# Editing a minibinder against a bacterial YdhG-like domain-containing protein

Target, a bacterial YdhG-like domain-containing protein (possibly one domain of it): MAQSPSRTRSATRPATGKPVLLAGGNPQIPKGDGDAPVQAYLDAMPGWKQDVGRRLDALIARNVPDVSKAVRWNSPFYGRAGQGWFLSFHCMTRYIKVAFFRGMSLDPVPPVESRDKDTRYFHIHEGEAFDEALMAHWIRQAATLPGWKP

Starting binder, 68 residues: DPNESPEARRRRERTLREIERLEDFLFDLKLLKMFPLAEIGDPELAARVNAEFGRIADEAVREVAAKL

Modelled complex:
Amino acid sequence: MAQSPSRTRSATRPATGKPVLLAGGNPQIPKGDGDAPVQAYLDAMPGWKQDVGRRLDALIARNVPDVSKAVRWNSPFYGRAGQGWFLSFHCMTRYIKVAFFRGMSLDPVPPVESRDKDTRYFHIHEGEAFDEALMAHWIRQAATLPGWKP
Amino acid sequence: DPNESPEARRRRERTLREIERLEDFLFDLKLLKMFPLAEIGDPELAARVNAEFGRIADEAVREVAAKL
Repeated sequence: MAQSPSRTRSATRPATGKPVLLAGGNPQIPKGDGDAPVQAYLDAMPGWKQDVGRRLDALIARNVPDVSKAVRWNSPFYGRAGQGWFLSFHCMTRYIKVAFFRGMSLDPVPPVESRDKDTRYFHIHEGEAFDEALMAHWIRQAATLPGWKP
Repeated sequence: DPNESPEARRRRERTLREIERLEDFLFDLKLLKMFPLAEIGDPELAARVNAEFGRIADEAVREVAAKL
């Protein structure tokens, strides 16, 4: 009986105390409010994505000191209390997708279209420095707008 | 892969682009359907639909990724 020598790289298993990585390497983190679940998401981000995620989180906190954080739908969400969500990001296979839920109201408009009329994205790829001044400018603007309230 | 042929590289790149298109489509579909659905209706139904969509979406991407 010949066995196939197929090798696949497995996602991190829950039994090792590390979160499972979903498609695209996106960490599976139970929904929850506050910094703790977001930190769990950041700690589980694979490879090059972890540094980017930590830099995004830090940049948001610096530019919106009263920011509220949560994990929803296996993604970090950022908003202000009672104002809904202005930003989320998610690990995709080749990039991190940053979603601005009021992206059409930002100046400049973030470059990646969505099928939602208001939402725009910015994609961060491995090895590309993103313009932190522009990202901070978007974050400050987005935080002043009524956010998405699910 | 250190000794990947040009043809194998092209196949891998096509598969990666297919994954990207699928991921983007599924993310947008979730945004358009699941966020507004959660607003409107029955929270138990919304939770069930969101969970099932998430499972199916993850399986679909993994199925394409298995070609790598």

The site spans strands and loops of the target. The binder's first helix runs from target T93 and R94, past H90, K97 and Y121, to the loop holding R115 and D116. Its second helix lies by target L21, L22 and A23, near W73.

All structures and binding effects described here are computed predictions, not measurements. Each mutant is built on and compared with the current lead, the best design so far.

## 1. Position 13

Problem: Binder E13, in the first helix, forms a salt bridge with target R94. Can E to P at position 13 be regarded as beneficial for engagement?

Solution: No, it is predicted to be highly detrimental, and the starting design remains the current lead. The mutant cannot be placed reliably on the target. Proline removes the charge, but its tendency to break helices is probably the greater cost.

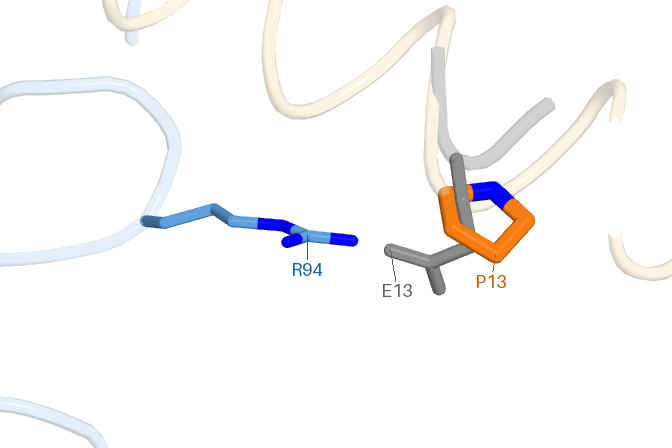
E to P at position 13, laid onto the earlier pose near target R94, with the old side chain gray, the new one orange and target residues blue. These views use one predicted model apiece and draw its polar contacts as dashes; some don't hold up in repeat predictions, and the text doesn't count them.

## 2. Position 31

Problem: Binder L31, in the first helix, rests against target F101, D116 and T119. How would L to S at position 31 change engagement?

Solution: It greatly weakens predicted engagement and is dropped. Serine only grazes target W148, and binder D28 loses its contact with target S114 and its hydrogen bond to the R115 backbone. A nonpolar side chain here probably helps seat the helix against that loop.

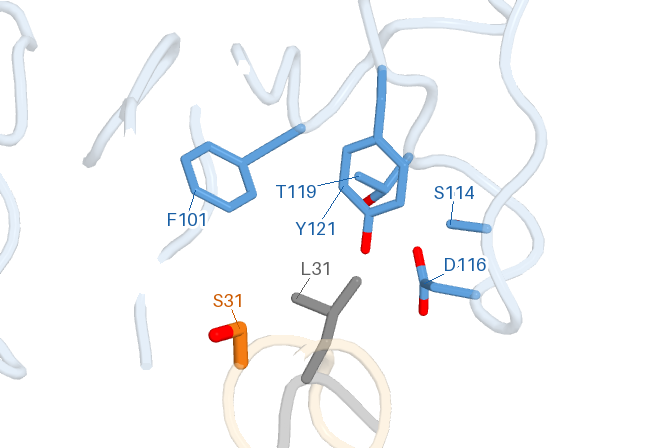
L to S at position 31, with target F101, S114, D116, T119 and Y121.

## 3. Positions 23 and 27

Problem: In the first helix, binder E23 touches target M92 and hydrogen-bonds to T93, while binder F27 meets target H90, M92, K97 and Y121. What verdict describes the binding consequence of E to F at position 23 with F to Y at position 27?

Solution: Decline. The predicted loss is large, no dependable bound arrangement emerges, and neither edit is kept. Phenylalanine cannot replace glutamate's hydrogen bonds, and tyrosine's hydroxyl may fit poorly, but the two effects cannot be separated.

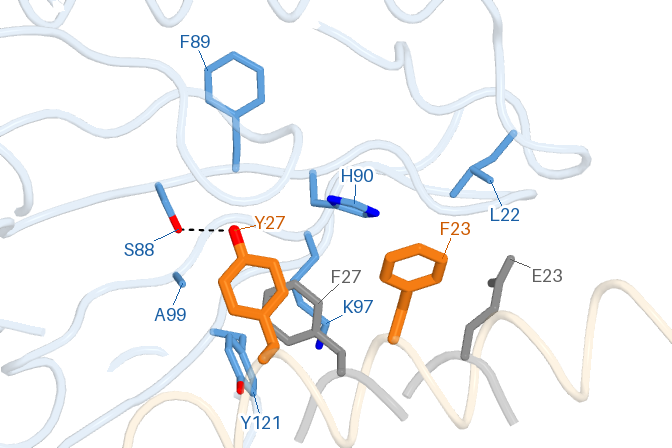
E to F at position 23 and F to Y at position 27, with target residues including H90, K97, A99 and Y121.

## 4. Positions 16 and 54

Problem: Binder L16, in the first helix, touches target R94; binder G54, in the second, has no steady partner. Can L to Y at position 16 with G to I at position 54 be regarded as beneficial?

Solution: Yes, the pair benefits predicted binding and joins the current lead. Y16 lies against target T93 and R94, and I54 reaches target L22, although binder F27 parts from target M92. Broader packing may help, as may replacing a flexible glycine within a helix; neither edit can take sole credit.

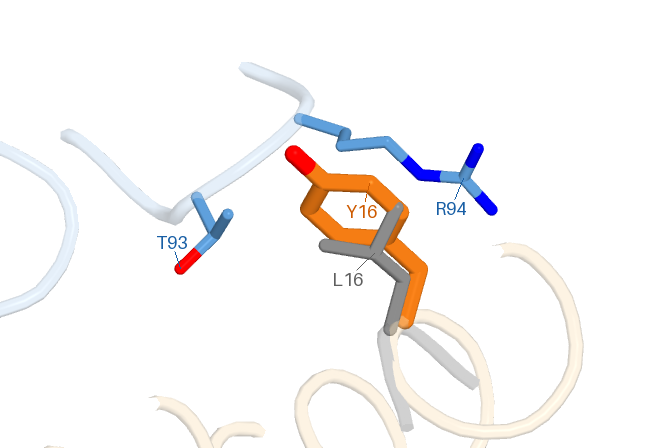
L to Y at position 16, with target T93 and R94.

## 5. Position 50

Problem: Binder N50, in the second helix, just brushes target W73. How would N to E at position 50 change engagement?

Solution: It strengthens predicted engagement and is carried forward. E50 forms a salt bridge with target K31 and lies against W73. Binder I54 now also meets that tryptophan, and binder F27 regains target M92. Glutamate seems long enough to cover the ring while offering its charge to the lysine.

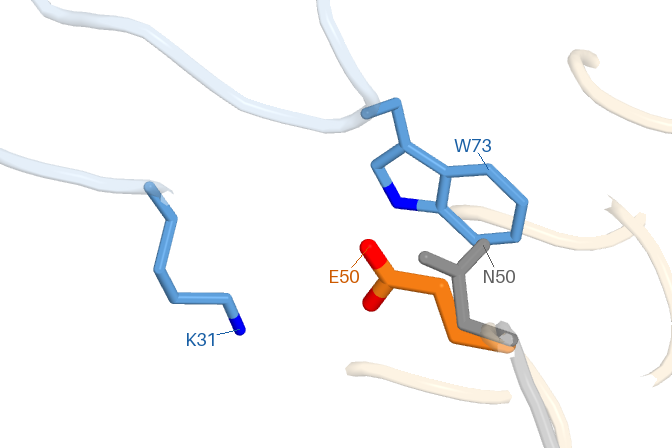
N to E at position 50, with target K31 and W73.

## 6. Positions 16 and 20

Problem: Binder Y16 touches target T93 and R94. One turn along, binder E20 pairs with target R94 and touches Y95. What verdict sums up Y to F at position 16 with E to D at position 20?

Solution: Neutral. Predicted binding is about the same, and the current lead stays. F16 keeps the ring's contacts, suggesting that the hydroxyl is dispensable. D20 keeps the salt bridge but misses target Y95. The bridge from binder E50 to target K31 also disappears, at no evident net cost.

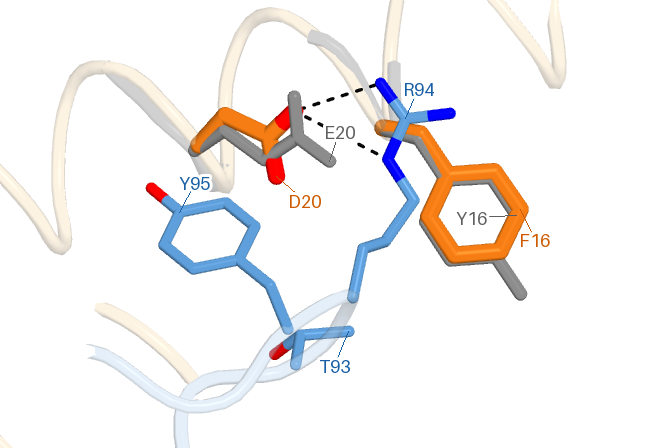
Y to F at position 16 and E to D at position 20, with target T93, R94 and Y95.

## 7. Positions 20 and 50

Problem: Binder E20 and E50 form salt bridges with target R94 and K31 and touch target Y95 and W73, respectively. Can E to R at position 20 with E to D at position 50 be regarded as beneficial?

Solution: No, the pair is predicted to be detrimental and is dropped. Both bridges vanish, though R20 still touches target Y95. D50 hardly reaches target W73, which also loses binder L37 and I54. Repulsion from target R94, the shorter reach of aspartate, or both could be responsible.

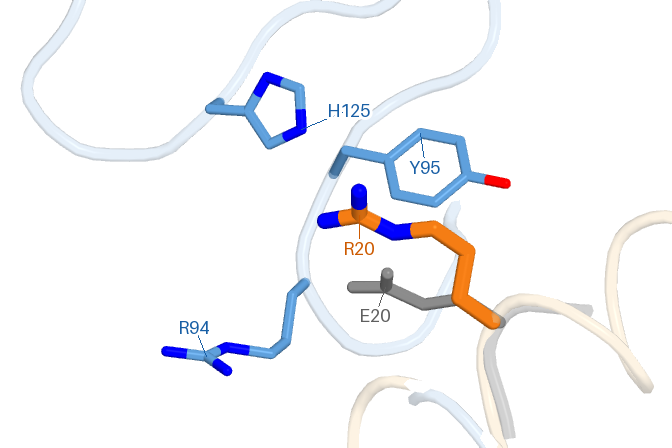
E to R at position 20, with target R94, Y95 and H125.

## 8. Positions 23 and 27

Problem: Binder E23 hydrogen-bonds to the side chain and backbone of target T93, and binder F27 sits among target H90, M92, K97 and Y121. How would E to A at position 23 with F to G at position 27 change engagement?

Solution: It sharply weakens predicted engagement, leaving the binder's placement uncertain, so the current lead stands. Trimming these side chains probably sacrifices both hydrogen bonding and central packing, and glycine may also loosen the helix.

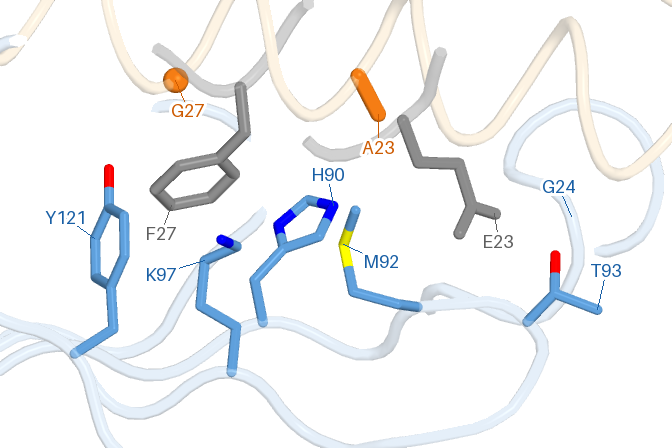
E to A at position 23 and F to G at position 27, with target residues including H90, M92, T93, K97 and Y121.

## 9. Positions 31 and 53

Problem: Binder L31 contacts target F101, D116 and T119, while binder F53, in the second helix, skims target W73. What verdict describes the binding consequence of L to V at position 31 with F to H at position 53?

Solution: Improvement, by prediction, and both edits enter the current lead. V31 keeps target D116 and T119 but gives up F101, and H53 settles against target W73. Binder F27, K30 and K33 gain contacts with target A99, S75 and W73, respectively. The smaller side chains may together let the helices sit closer.

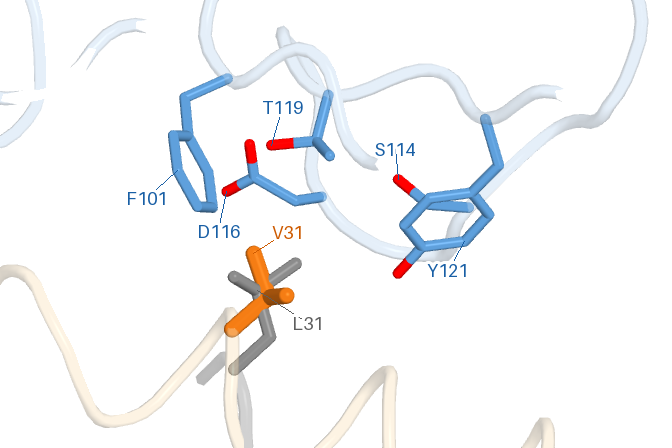
L to V at position 31, with target F101, S114, D116, T119 and Y121.

## 10. Positions 53 and 54

Problem: Binder H53 and I54 both lean on target W73. Can H to M at position 53 with I to Y at position 54 be regarded as beneficial?

Solution: No, the pair is predicted to be strongly detrimental and is discarded. Y54 touches and hydrogen-bonds to target W73, but M53 finds no lasting partner. The binder shifts, separating its F27 from target A99, D28 from target S114 and K30 from target W73. Contacts gained elsewhere apparently fail to repay that displacement.

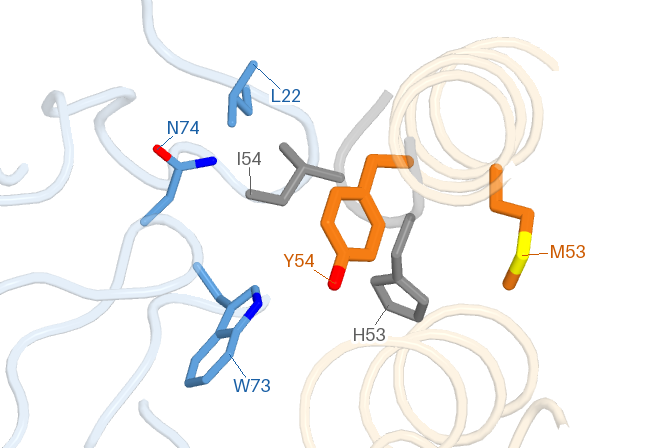
H to M at position 53 and I to Y at position 54, with target L22, W73 and N74.

## 11. Positions 27 and 36

Problem: Binder F27 contacts target H90, M92, K97, A99 and Y121; binder P36, late in the first helix, has no steady contact. How would F to M at position 27 with P to A at position 36 change engagement?

Solution: It strengthens modelled engagement, and both edits are kept. M27 retains those partners except A99, A36 stays off the target, and binder F35 gains target D116. The contacts explain little. Flexible methionine may fit more comfortably, or removing proline may steady the helix.

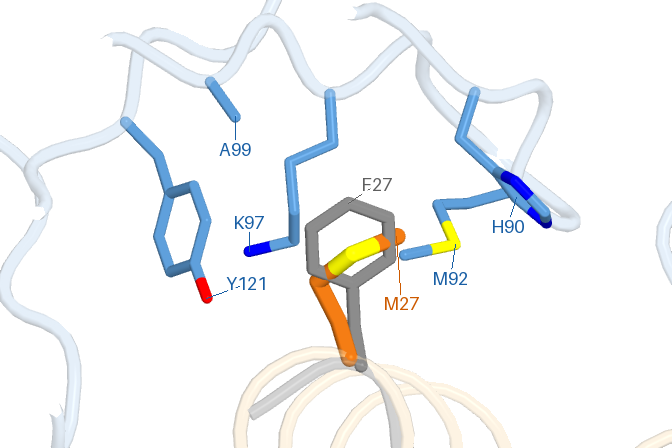
F to M at position 27, with target H90, M92, K97, A99 and Y121.

## 12. Positions 20 and 23

Problem: Binder E20 pairs with target R94 and touches Y95, while binder E23 touches target M92 and hydrogen-bonds to T93. Which word captures the effect of E to K at position 20 with E to H at position 23?

Solution: Decline, and a steep one in the prediction. No trustworthy complex results, and the current lead is unchanged. Lysine would put positive charge near target R94, and histidine may be unable to reproduce the hydrogen bonds to T93.

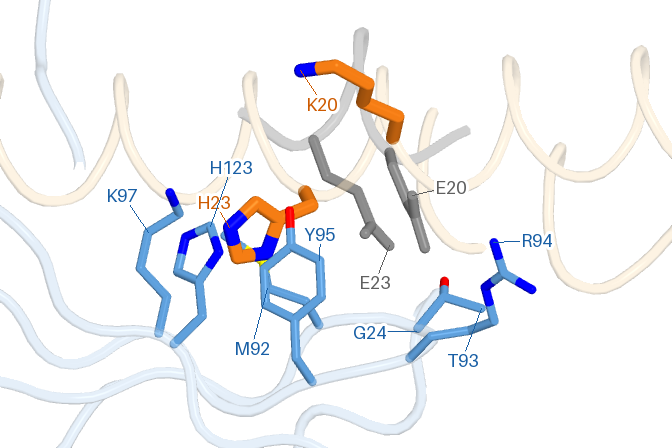
E to K at position 20 and E to H at position 23, laid onto the earlier pose near target M92, T93, R94 and Y95.

## 13. Positions 33 and 58

Problem: Binder K33, in the first helix, touches target W73. Binder D58, in the second, touches target L22 and hydrogen-bonds to the backbone of target A23. Can K to M at position 33 with D to I at position 58 be regarded as beneficial?

Solution: No, predicted binding is far worse, and neither edit is kept. Neither new side chain holds a steady contact, and even distant binder E13 loses its bridge to target R94. Isoleucine's side chain cannot accept a hydrogen bond, so the second helix may lose an anchor, though either edit could contribute.

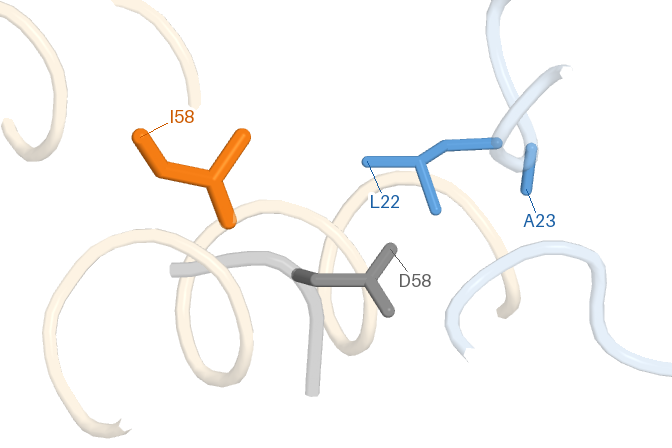
D to I at position 58, with target L22 and A23.

## 14. Position 62

Problem: Binder R62, late in the second helix, hydrogen-bonds to the backbone of target L21 and touches target A23. How would R to M at position 62 change engagement?

Solution: It leaves predicted engagement essentially unchanged, and arginine stays. M62 still touches target A23 but lacks the hydrogen bond, and binder K33 leaves target W73. That bond probably adds little, perhaps because water competes for it.

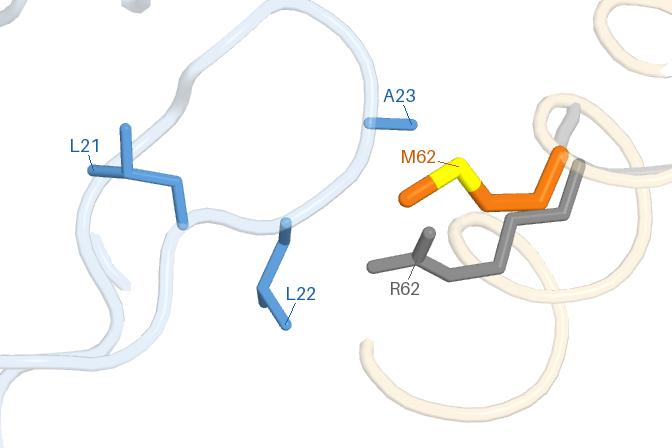
R to M at position 62, with target L21, L22 and A23.

## 15. Position 50

Problem: Binder E50 pairs with target K31, lies against target W73 and now hydrogen-bonds to its backbone too. What verdict describes the binding consequence of E to L at position 50?

Solution: Decline, as computed, so glutamate stays. Leucine still touches target W73 but makes neither polar interaction. Binder K30 also loses target W73 and S75, and binder M27 loses target Y121. Nonpolar contact alone seems insufficient here.

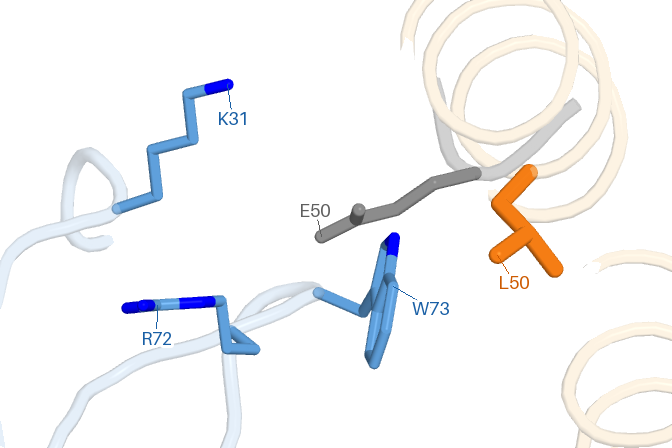
E to L at position 50, with target K31, R72 and W73.

## 16. Positions 13 and 30

Problem: In the first helix, binder E13 pairs with target R94, while binder K30 touches target W73 and hydrogen-bonds to S75. Can E to R at position 13 with K to R at position 30 be regarded as beneficial?

Solution: No, the pair is predicted to be about inconsequential and is not adopted. R30 keeps lysine's contacts and adds hydrogen bonds to target H90 and the W73 backbone. R13 has no stable partner, and binder K33 loses target W73. Gains and losses may cancel, or each may be small.

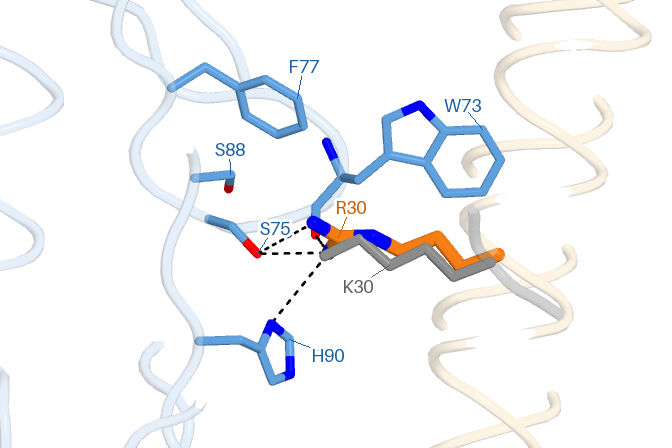
K to R at position 30, with target W73, S75, F77, S88 and H90.

## 17. Positions 20 and 54

Problem: Binder E20 pairs with target R94 and touches Y95; binder I54 rests on target W73 and N74. How would E to Q at position 20 with I to L at position 54 change engagement?

Solution: It leaves predicted engagement about the same, and the current lead stands. L54 keeps the same partners, while Q20 keeps target Y95 without the salt bridge. This suggests that a neutral residue is tolerable at 20 and that either aliphatic shape serves at 54.

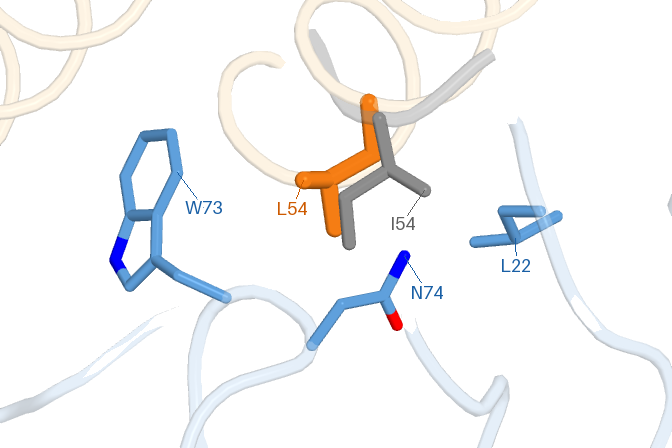
I to L at position 54, with target L22, W73 and N74.

## What this target wants from a binder

The best design is mutant 11: DPNESPEARRRRERTYREIERLEDFLMDLKVLKMFALAEIGDPELAARVEAEHIRIADEAVREVAAKL

It carries Y16, M27, V31, A36, E50, H53 and I54. It is predicted to bind far better than the starting design, and its interface is modelled with confidence.

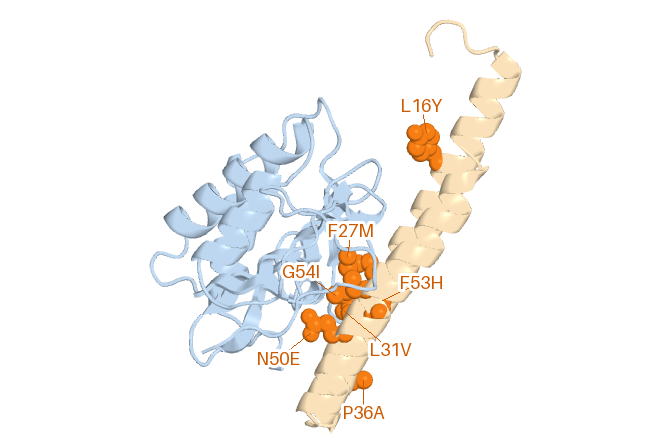
The final complex, with the target pale blue, the binder pale orange and side chains that differ from the start as orange spheres.

Along the first helix, the predictions favor nonpolar packing flanked by polar anchors. Methionine at 27 fits among target H90, M92, K97 and Y121, valine or leucine at 31 meets target D116 and T119, and an aromatic ring at 16 covers target T93 and R94. Binder E23 hydrogen-bonds to target T93; every mutant replacing it fares far worse, although each carries a second edit. Binder D24, D28, M34 and F35 also line the interface but are untested.

Along the second helix, the predictions favor surrounding target W73 with glutamate at 50, histidine at 53 and isoleucine or leucine at 54, while aspartate at 58 holds the backbone of target A23. Single edits make the case for glutamate at 50 the clearest. Position 62 appears more forgiving.

The predictions argue against proline at 13, serine at 31 and leucine at 50. Less certainly, because the evidence comes from paired edits, they also disfavor positive charge at 20, glycine or tyrosine at 27, a shorter acid at 50, a bulky ring at 54, and nonpolar replacements for the acids at 23 and 58.